Point mutations in a nanobody modelled against an HxlR-type helix-turn-helix protein

Target, an HTH hxlR-type domain-containing protein from Actinomycetes: MSEKMLTQTLRALERDGLVRRTIHPEIPPRVEYELTELGVTLRGPLLALTDWSMRHMNEVLEARAAYDQGKEAAHESAS

Starting nanobody: QVQLQESGGGLVQAGGSLRLSCAASGSLSSLYIVGWYRQAPGKLRELVAAITDGGIIQYADSVKGRFTISRDNAKNTVYLQMNSLKAEDTAVYYCNAIQFTERKITIYWGQGTQVTVSS

In silico complex, binder last:
């Protein structure tokens, strides 16, 4: 999972009132997402999702490659 | 608070190698994910490589087999070894870190270092 995916999730939580975003105008900028009291209950799930994404990205890419090869083999057989 | 400073960029011929360093001003071990992004002129910033505090590594497909990320917590430094460089690797390379504390998730960026690959 890239920083992009985590940021997209945090921005959705900001819209739902579960985090507050602060952009510190440093060079380069530092972005903080402060969890509200309810938002703190989501810290664990966010870490788990991030960890899962990092652990399984290679497996997801391997599954995609196998699927794409199977489709190519099927197309060759049909022709 | 953490500050990230990149070094090691420069001009290199295609097929050459370069090693980028990212020094963290706080404890690197407090950072959950650290990594490298790059942005070429007119393009969106893209992931190059990332490594977790538990040692799980992710690479962009375009750099697999050529680039290696490593993390030295004792030196508070993240490295990107770039081998077999190509013209399309030309970009500004940014160090990035994500920190989870009890109540905050903080995203840090370095200022960037230019890598230029000549043919």
């Amino acid at each position: 999972m890239s920083e992009k995916m985590l940021t997209q999730t945090l921005r959705a939580l900001e819209r739902d009132g579960l985090v507050r975003r602060t952009i510190h105008p440093e060079i380069p900028p530092r972005v903080e997402y402060e969890l509200t009291e309810l938002g703190v209950t989501l810290r664990g799930p966010l870490l788990a999702l991030t960890d899962w994404s990092m652990r399984h990205m290679n497996e997801v890419l391997e599954a995609r490659a196998a699927y794409d090869q199977g489709k190519e083999a099927a197309h060759e057989s049909a022709s | 608070q953490v500050q990230l400073q990149e070094s090691g960029g420069g001009l290199v011929q295609a097929g050459g190698s370069l090693r980028l360093s990212c020094a963290a001003s706080g404890s690197l071990s407090s950072l959950y994910i650290v990594g490298w992004y790059r942005q070429a002129p007119g393009k969106l910033r893209e992931l190059v490589a990332a490594i977790t505090d538990g040692g799980i590594i992710q690479y962009a497909d375009s750099v697999k087999g050529r680039f290696t990320i490593s993390r030295d917590n004792a030196k508070n430094t993240v490295y990107l070894q770039m081998n077999s460089l190509k013209a399309e690797d030309t970009a500004v390379y940014y160090c990035n870190a994500i920190q989870f504390t009890e109540r905050k998730i903080t995203i840090y960026w370095g200022q960037g270092t230019q890598v230029t690959v000549s043919s």

The site comprised a helical face of the target, running from Arg43 to Leu61, its N-terminal region, and a strand from Arg30 to Leu35 with the preceding loop. Residues were numbered sequentially along each chain, not by an antibody scheme. All structures and outcomes were computed, and none was tested by experiment. Each trial placed a mutation in the best nanobody so far, called the reference, and was compared with it.

The first trial, p.Tyr108Arg in CDR3, ranked about level with the starting design, which remained the reference. Tyrosine and arginine both lay against target Arg30. The mutation brought like charges together, but at no evident net cost.

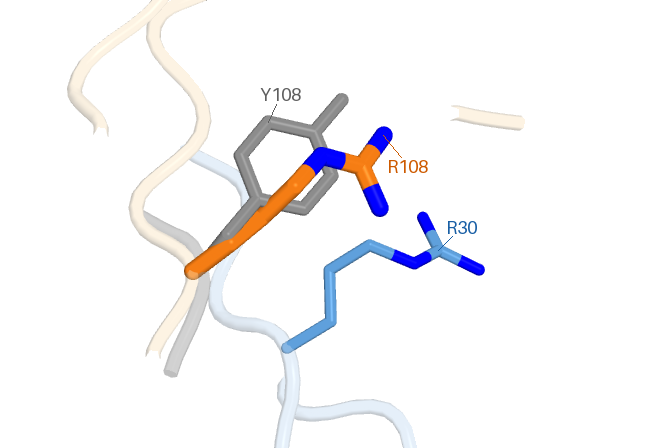
Close-up of p.Tyr108Arg beside target Arg30, with the old side chain in gray, the new one in orange and target residues in blue. Here and below, any dashes link polar atoms that lie close in one sampled model; the text goes by what most predictions agree on, which may be fewer bonds.

With p.Ile107Gln, also in CDR3, the nanobody was predicted to bind more weakly, and the mutation was dropped. Glutamine kept the backbone pairing with target Val31 and the contact with Glu3, to which it added a hydrogen bond. That bond apparently did not make up for losing a branched, nonpolar side chain.

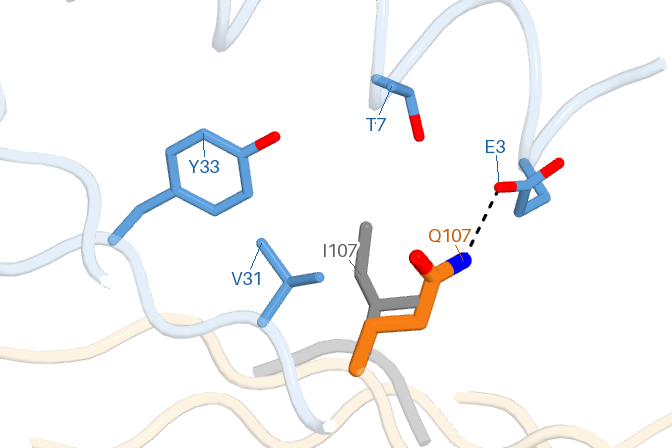
Position 107 in p.Ile107Gln, shown with target Glu3, Thr7, Val31 and Tyr33.

The CDR1 mutation p.Tyr32Leu ranked far lower and was discarded. Tyrosine had rested on target Leu47 and Thr50 and hydrogen-bonded to the backbone of Asp51. Leucine is shorter and has no polar tip, but the variant could not be placed reliably on the target, so its contacts were unknown.

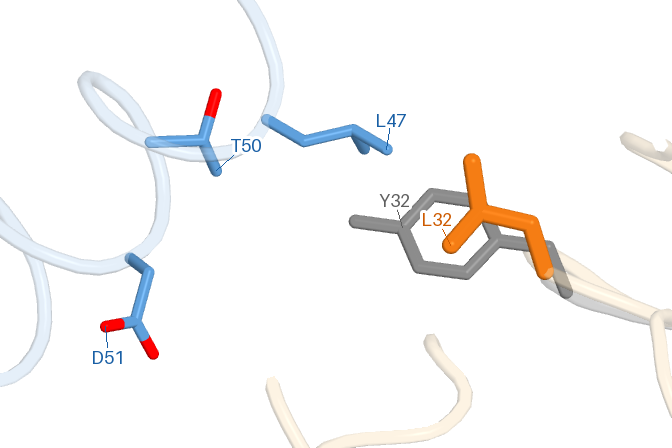
The p.Tyr32Leu mutation near target Leu47, Thr50 and Asp51.

At the next position, p.Ile33Gln ranked higher and became the reference. Glutamine preserved isoleucine's contact with target Met54, and its amide formed a hydrogen bond to the backbone of Met1. Nanobody Gln58 and Tyr59 also gained hydrogen bonds, to target Met54 and Asn58 respectively, so the benefit may have come partly from a wider adjustment of the interface.

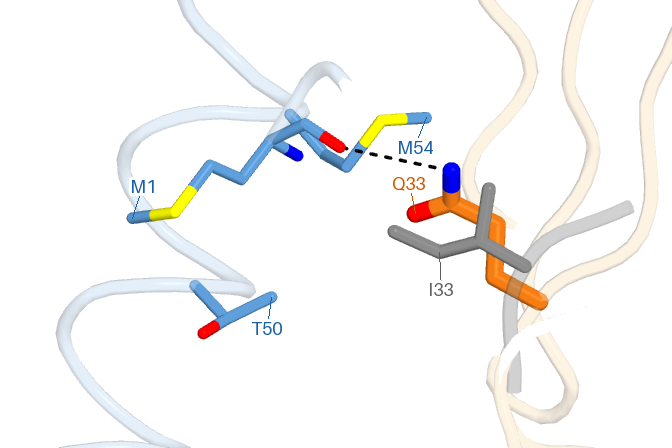
Close-up of p.Ile33Gln with target Met1, Thr50 and Met54.

In CDR2, p.Ile56Phe was predicted to bind more weakly and was not kept. Both side chains touched target Met54 and Arg55, and the small shifts elsewhere offered no clear explanation. A rigid ring may have fitted this helical surface less well than an aliphatic chain.

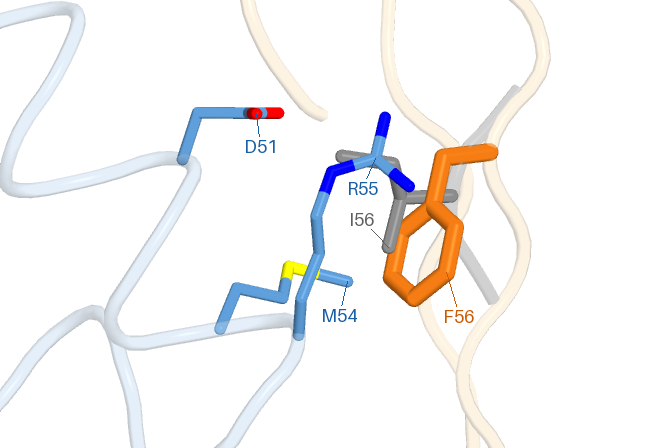
Target Asp51, Met54 and Arg55 around p.Ile56Phe.

The p.Tyr32Asn variant ranked lower, leaving tyrosine in place. Asparagine still touched target Leu47 but lost the contact with Thr50 and the hydrogen bonds that tyrosine made to Asp51 in this reference. Polarity alone seemed insufficient when the side chain was too short to reach.

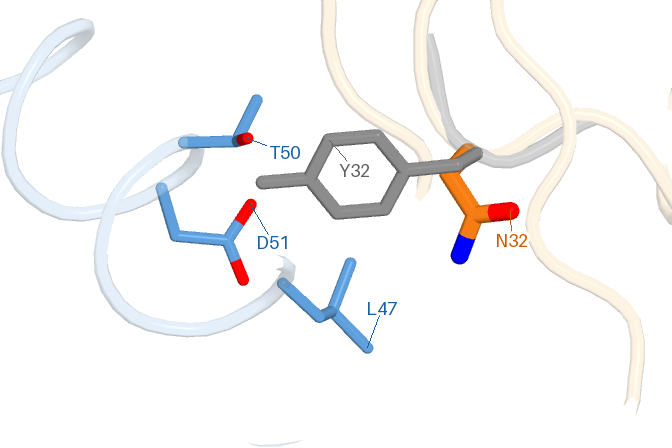
The p.Tyr32Asn mutation with target Leu47, Thr50 and Asp51.

Predicted binding was essentially unchanged by p.Lys104His in CDR3, and lysine was retained. Histidine lay across target Glu32 and Glu34 as lysine had, but without the salt bridge to Glu32. That ion pair therefore appeared to contribute little.

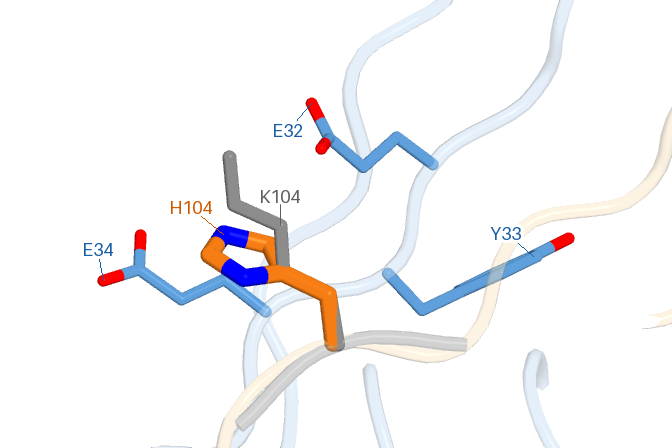
Close-up of p.Lys104His beside target Glu32, Tyr33 and Glu34.

The CDR3 mutation p.Phe100Tyr ranked far below the reference and was rejected. Phenylalanine had sat against target Leu46 and Leu47. Tyrosine kept these contacts, touched Arg43 and hydrogen-bonded to Thr50, yet nanobody Gln33, Ala50 and Gln58 lost interactions with target Met54. Accommodating a hydroxyl at this nonpolar patch may have disturbed the fit farther along the helix.

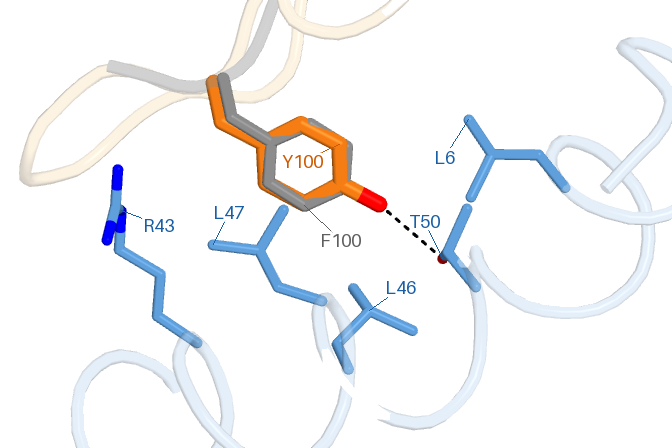
Position 100 in p.Phe100Tyr among target Leu6, Arg43, Leu46, Leu47 and Thr50.

Another CDR3 variant, p.Arg103Ile, was predicted to bind much more weakly and was set aside. The main-chain pairing with target Leu35 survived. Lost were arginine's additional hydrogen bond to the Leu35 backbone and its contact with Val40, which suggested that a long side chain with a hydrogen-bond donor helped secure this end of the strand.

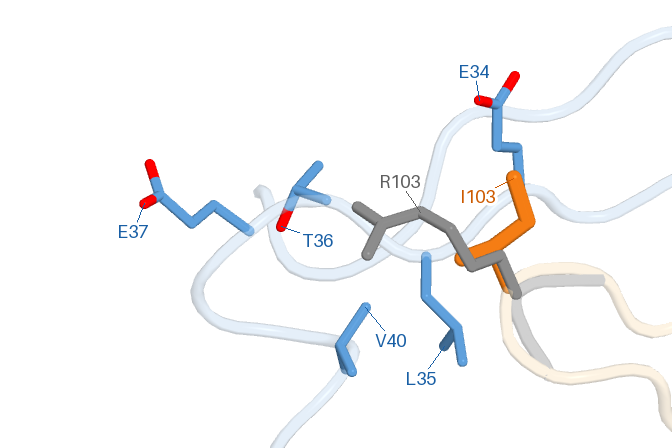
The p.Arg103Ile mutation near target Glu34, Leu35, Thr36, Glu37 and Val40.

With p.Gln58Trp in CDR2, the design ranked higher, and the mutation joined Gln33 in the reference. Glutamine had touched target Met54 and Met57 and hydrogen-bonded to the backbone of Met54 and Arg55. Tryptophan instead spanned Met57 and Leu61 and formed a hydrogen bond with target Asn58. Its broad ring probably covered the nonpolar surface better, outweighing the lost backbone bonds.

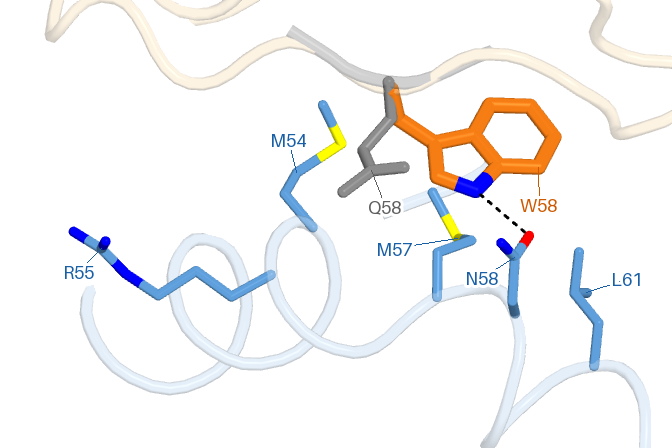
Close-up of p.Gln58Trp with target Met54, Arg55, Met57, Asn58 and Leu61.

At the same position, p.Trp58Leu was predicted to bind more weakly, so tryptophan stayed. Leucine contacted target Met54 and Met57 but neither reached Leu61 nor bonded to Asn58. Hydrophobicity alone thus seemed unable to replace the size and polar NH of the indole ring.

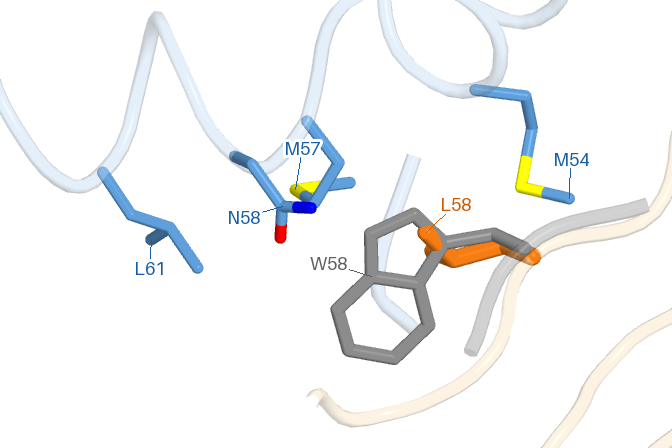
Target Met54, Met57, Asn58 and Leu61 around p.Trp58Leu.

The ranking hardly moved with p.Tyr108Phe, and the reference was unchanged. Phenylalanine rested on target Arg30 just as tyrosine did. Together with the earlier arginine variant, this indicated that neither the hydroxyl nor the ring was essential.

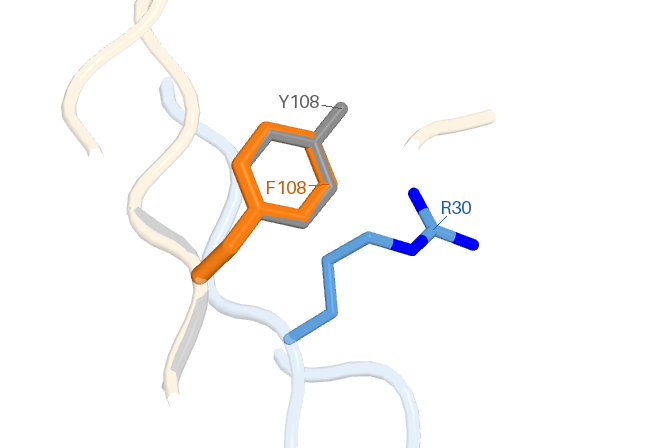
The p.Tyr108Phe mutation beside target Arg30.

In CDR3, p.Ile105Leu ranked lower and was not carried forward. Leucine maintained the contact with target Leu10 and the backbone pairing with Tyr33, and added packing against Leu6 and Tyr33. These contacts did not account for the decline. One possibility was that isoleucine, branched at the beta carbon, better supported a strand conformation.

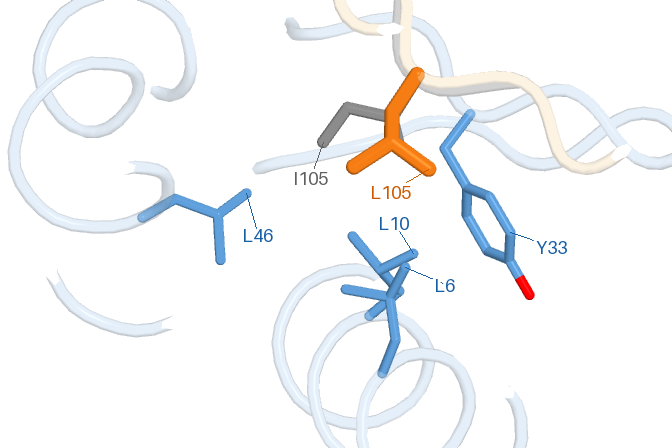
Close-up of p.Ile105Leu among target Leu6, Leu10, Tyr33 and Leu46.

The p.Tyr32Arg variant was predicted to bind more tightly and became the reference, retaining Gln33 and Trp58. Tyrosine had touched target Leu47, Thr50 and Asp51, with hydrogen bonds to the last. Arginine lay along Leu47, hydrogen-bonded to its backbone and to Thr50, and formed a salt bridge with Asp51. A long chain ending in a positive charge appeared well matched to this mixed nonpolar and acidic surface.

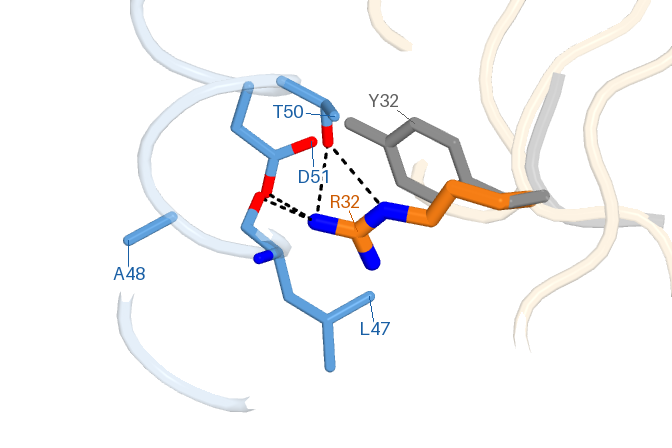
Position 32 in p.Tyr32Arg with target Leu47, Ala48, Thr50 and Asp51.

Little changed in predicted binding with p.Ile56Leu, and isoleucine was kept. Either side chain contacted target Asp51, Met54 and Arg55. Given the earlier result with phenylalanine, the position seemed to prefer a medium-sized aliphatic residue, whatever its branching.

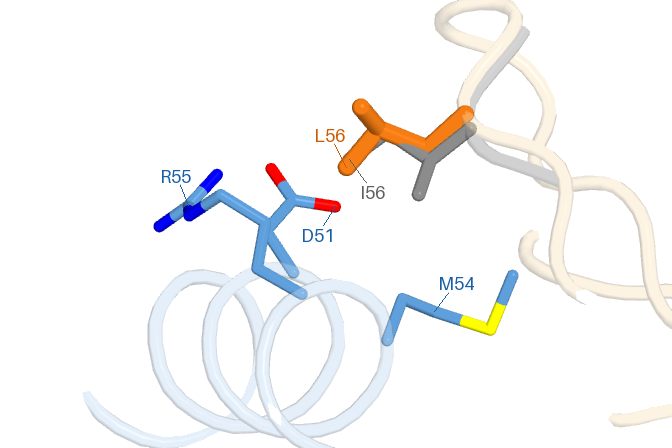
The p.Ile56Leu mutation near target Asp51, Met54 and Arg55.

The design ranked lower with p.Arg32Trp, and arginine remained. Tryptophan covered target Leu47 and Thr50 but gave up the hydrogen bonds to them and the salt bridge with Asp51. As with asparagine, the decline accompanied a loss of polar contact with Asp51, for which bulk was apparently no substitute.

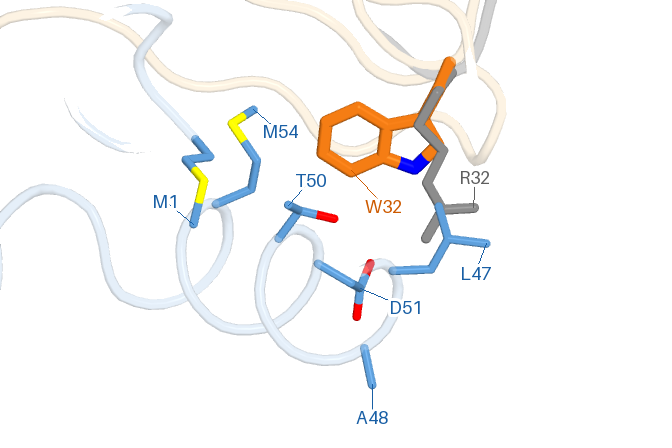
Close-up of p.Arg32Trp with target Met1, Leu47, Ala48, Thr50, Asp51 and Met54.

The p.Phe100Leu variant was predicted to bind far more weakly and was discarded. Leucine touched target Arg43 and Leu47 but lost phenylalanine's contacts with Leu46 and Thr50. Since tyrosine had also fared poorly, this patch seemed to need both the reach of a ring and a wholly nonpolar tip.

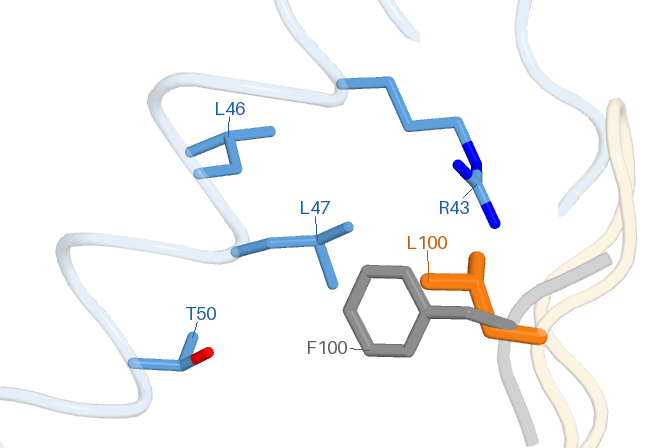
Target Arg43, Leu46, Leu47 and Thr50 around p.Phe100Leu.

The best design carried p.Tyr32Arg/p.Ile33Gln/p.Gln58Trp. It ranked far higher than the starting nanobody, and its interface was predicted with confidence.

Final nanobody: QVQLQESGGGLVQAGGSLRLSCAASGSLSSLRQVGWYRQAPGKLRELVAAITDGGIIWYADSVKGRFTISRDNAKNTVYLQMNSLKAEDTAVYYCNAIQFTERKITIYWGQGTQVTVSS

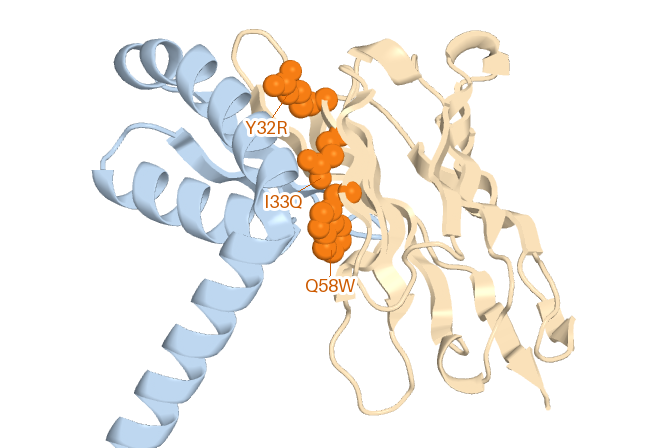
The whole final complex, with the target in pale blue, the nanobody in pale orange and the side chains that differ from the start as orange spheres.

Overall, the predictions favored a binder that matched the chemistry along the target's helical face. Nanobody position 100 called for phenylalanine against target Leu46, Leu47 and Thr50, and position 32 for a long polar side chain reaching Asp51, best supplied by arginine. Tryptophan was preferred at 58, over target Met57 and Leu61 and bonded to Asn58. Glutamine suited position 33, near the target's N-terminus, and isoleucine or leucine suited position 56.

Along the target strand, the predictions favored backbone pairing through nanobody Arg103, Ile105 and Ile107, with those side chains preserved, while positions 104 and 108 tolerated the changes tried. They weighed most heavily against tyrosine or leucine at 100, isoleucine at 103 and leucine at 32. They also disfavored asparagine or tryptophan at 32, phenylalanine at 56, leucine at 58 or 105, and glutamine at 107. An added hydrogen bond or contact did not by itself ensure tighter predicted binding.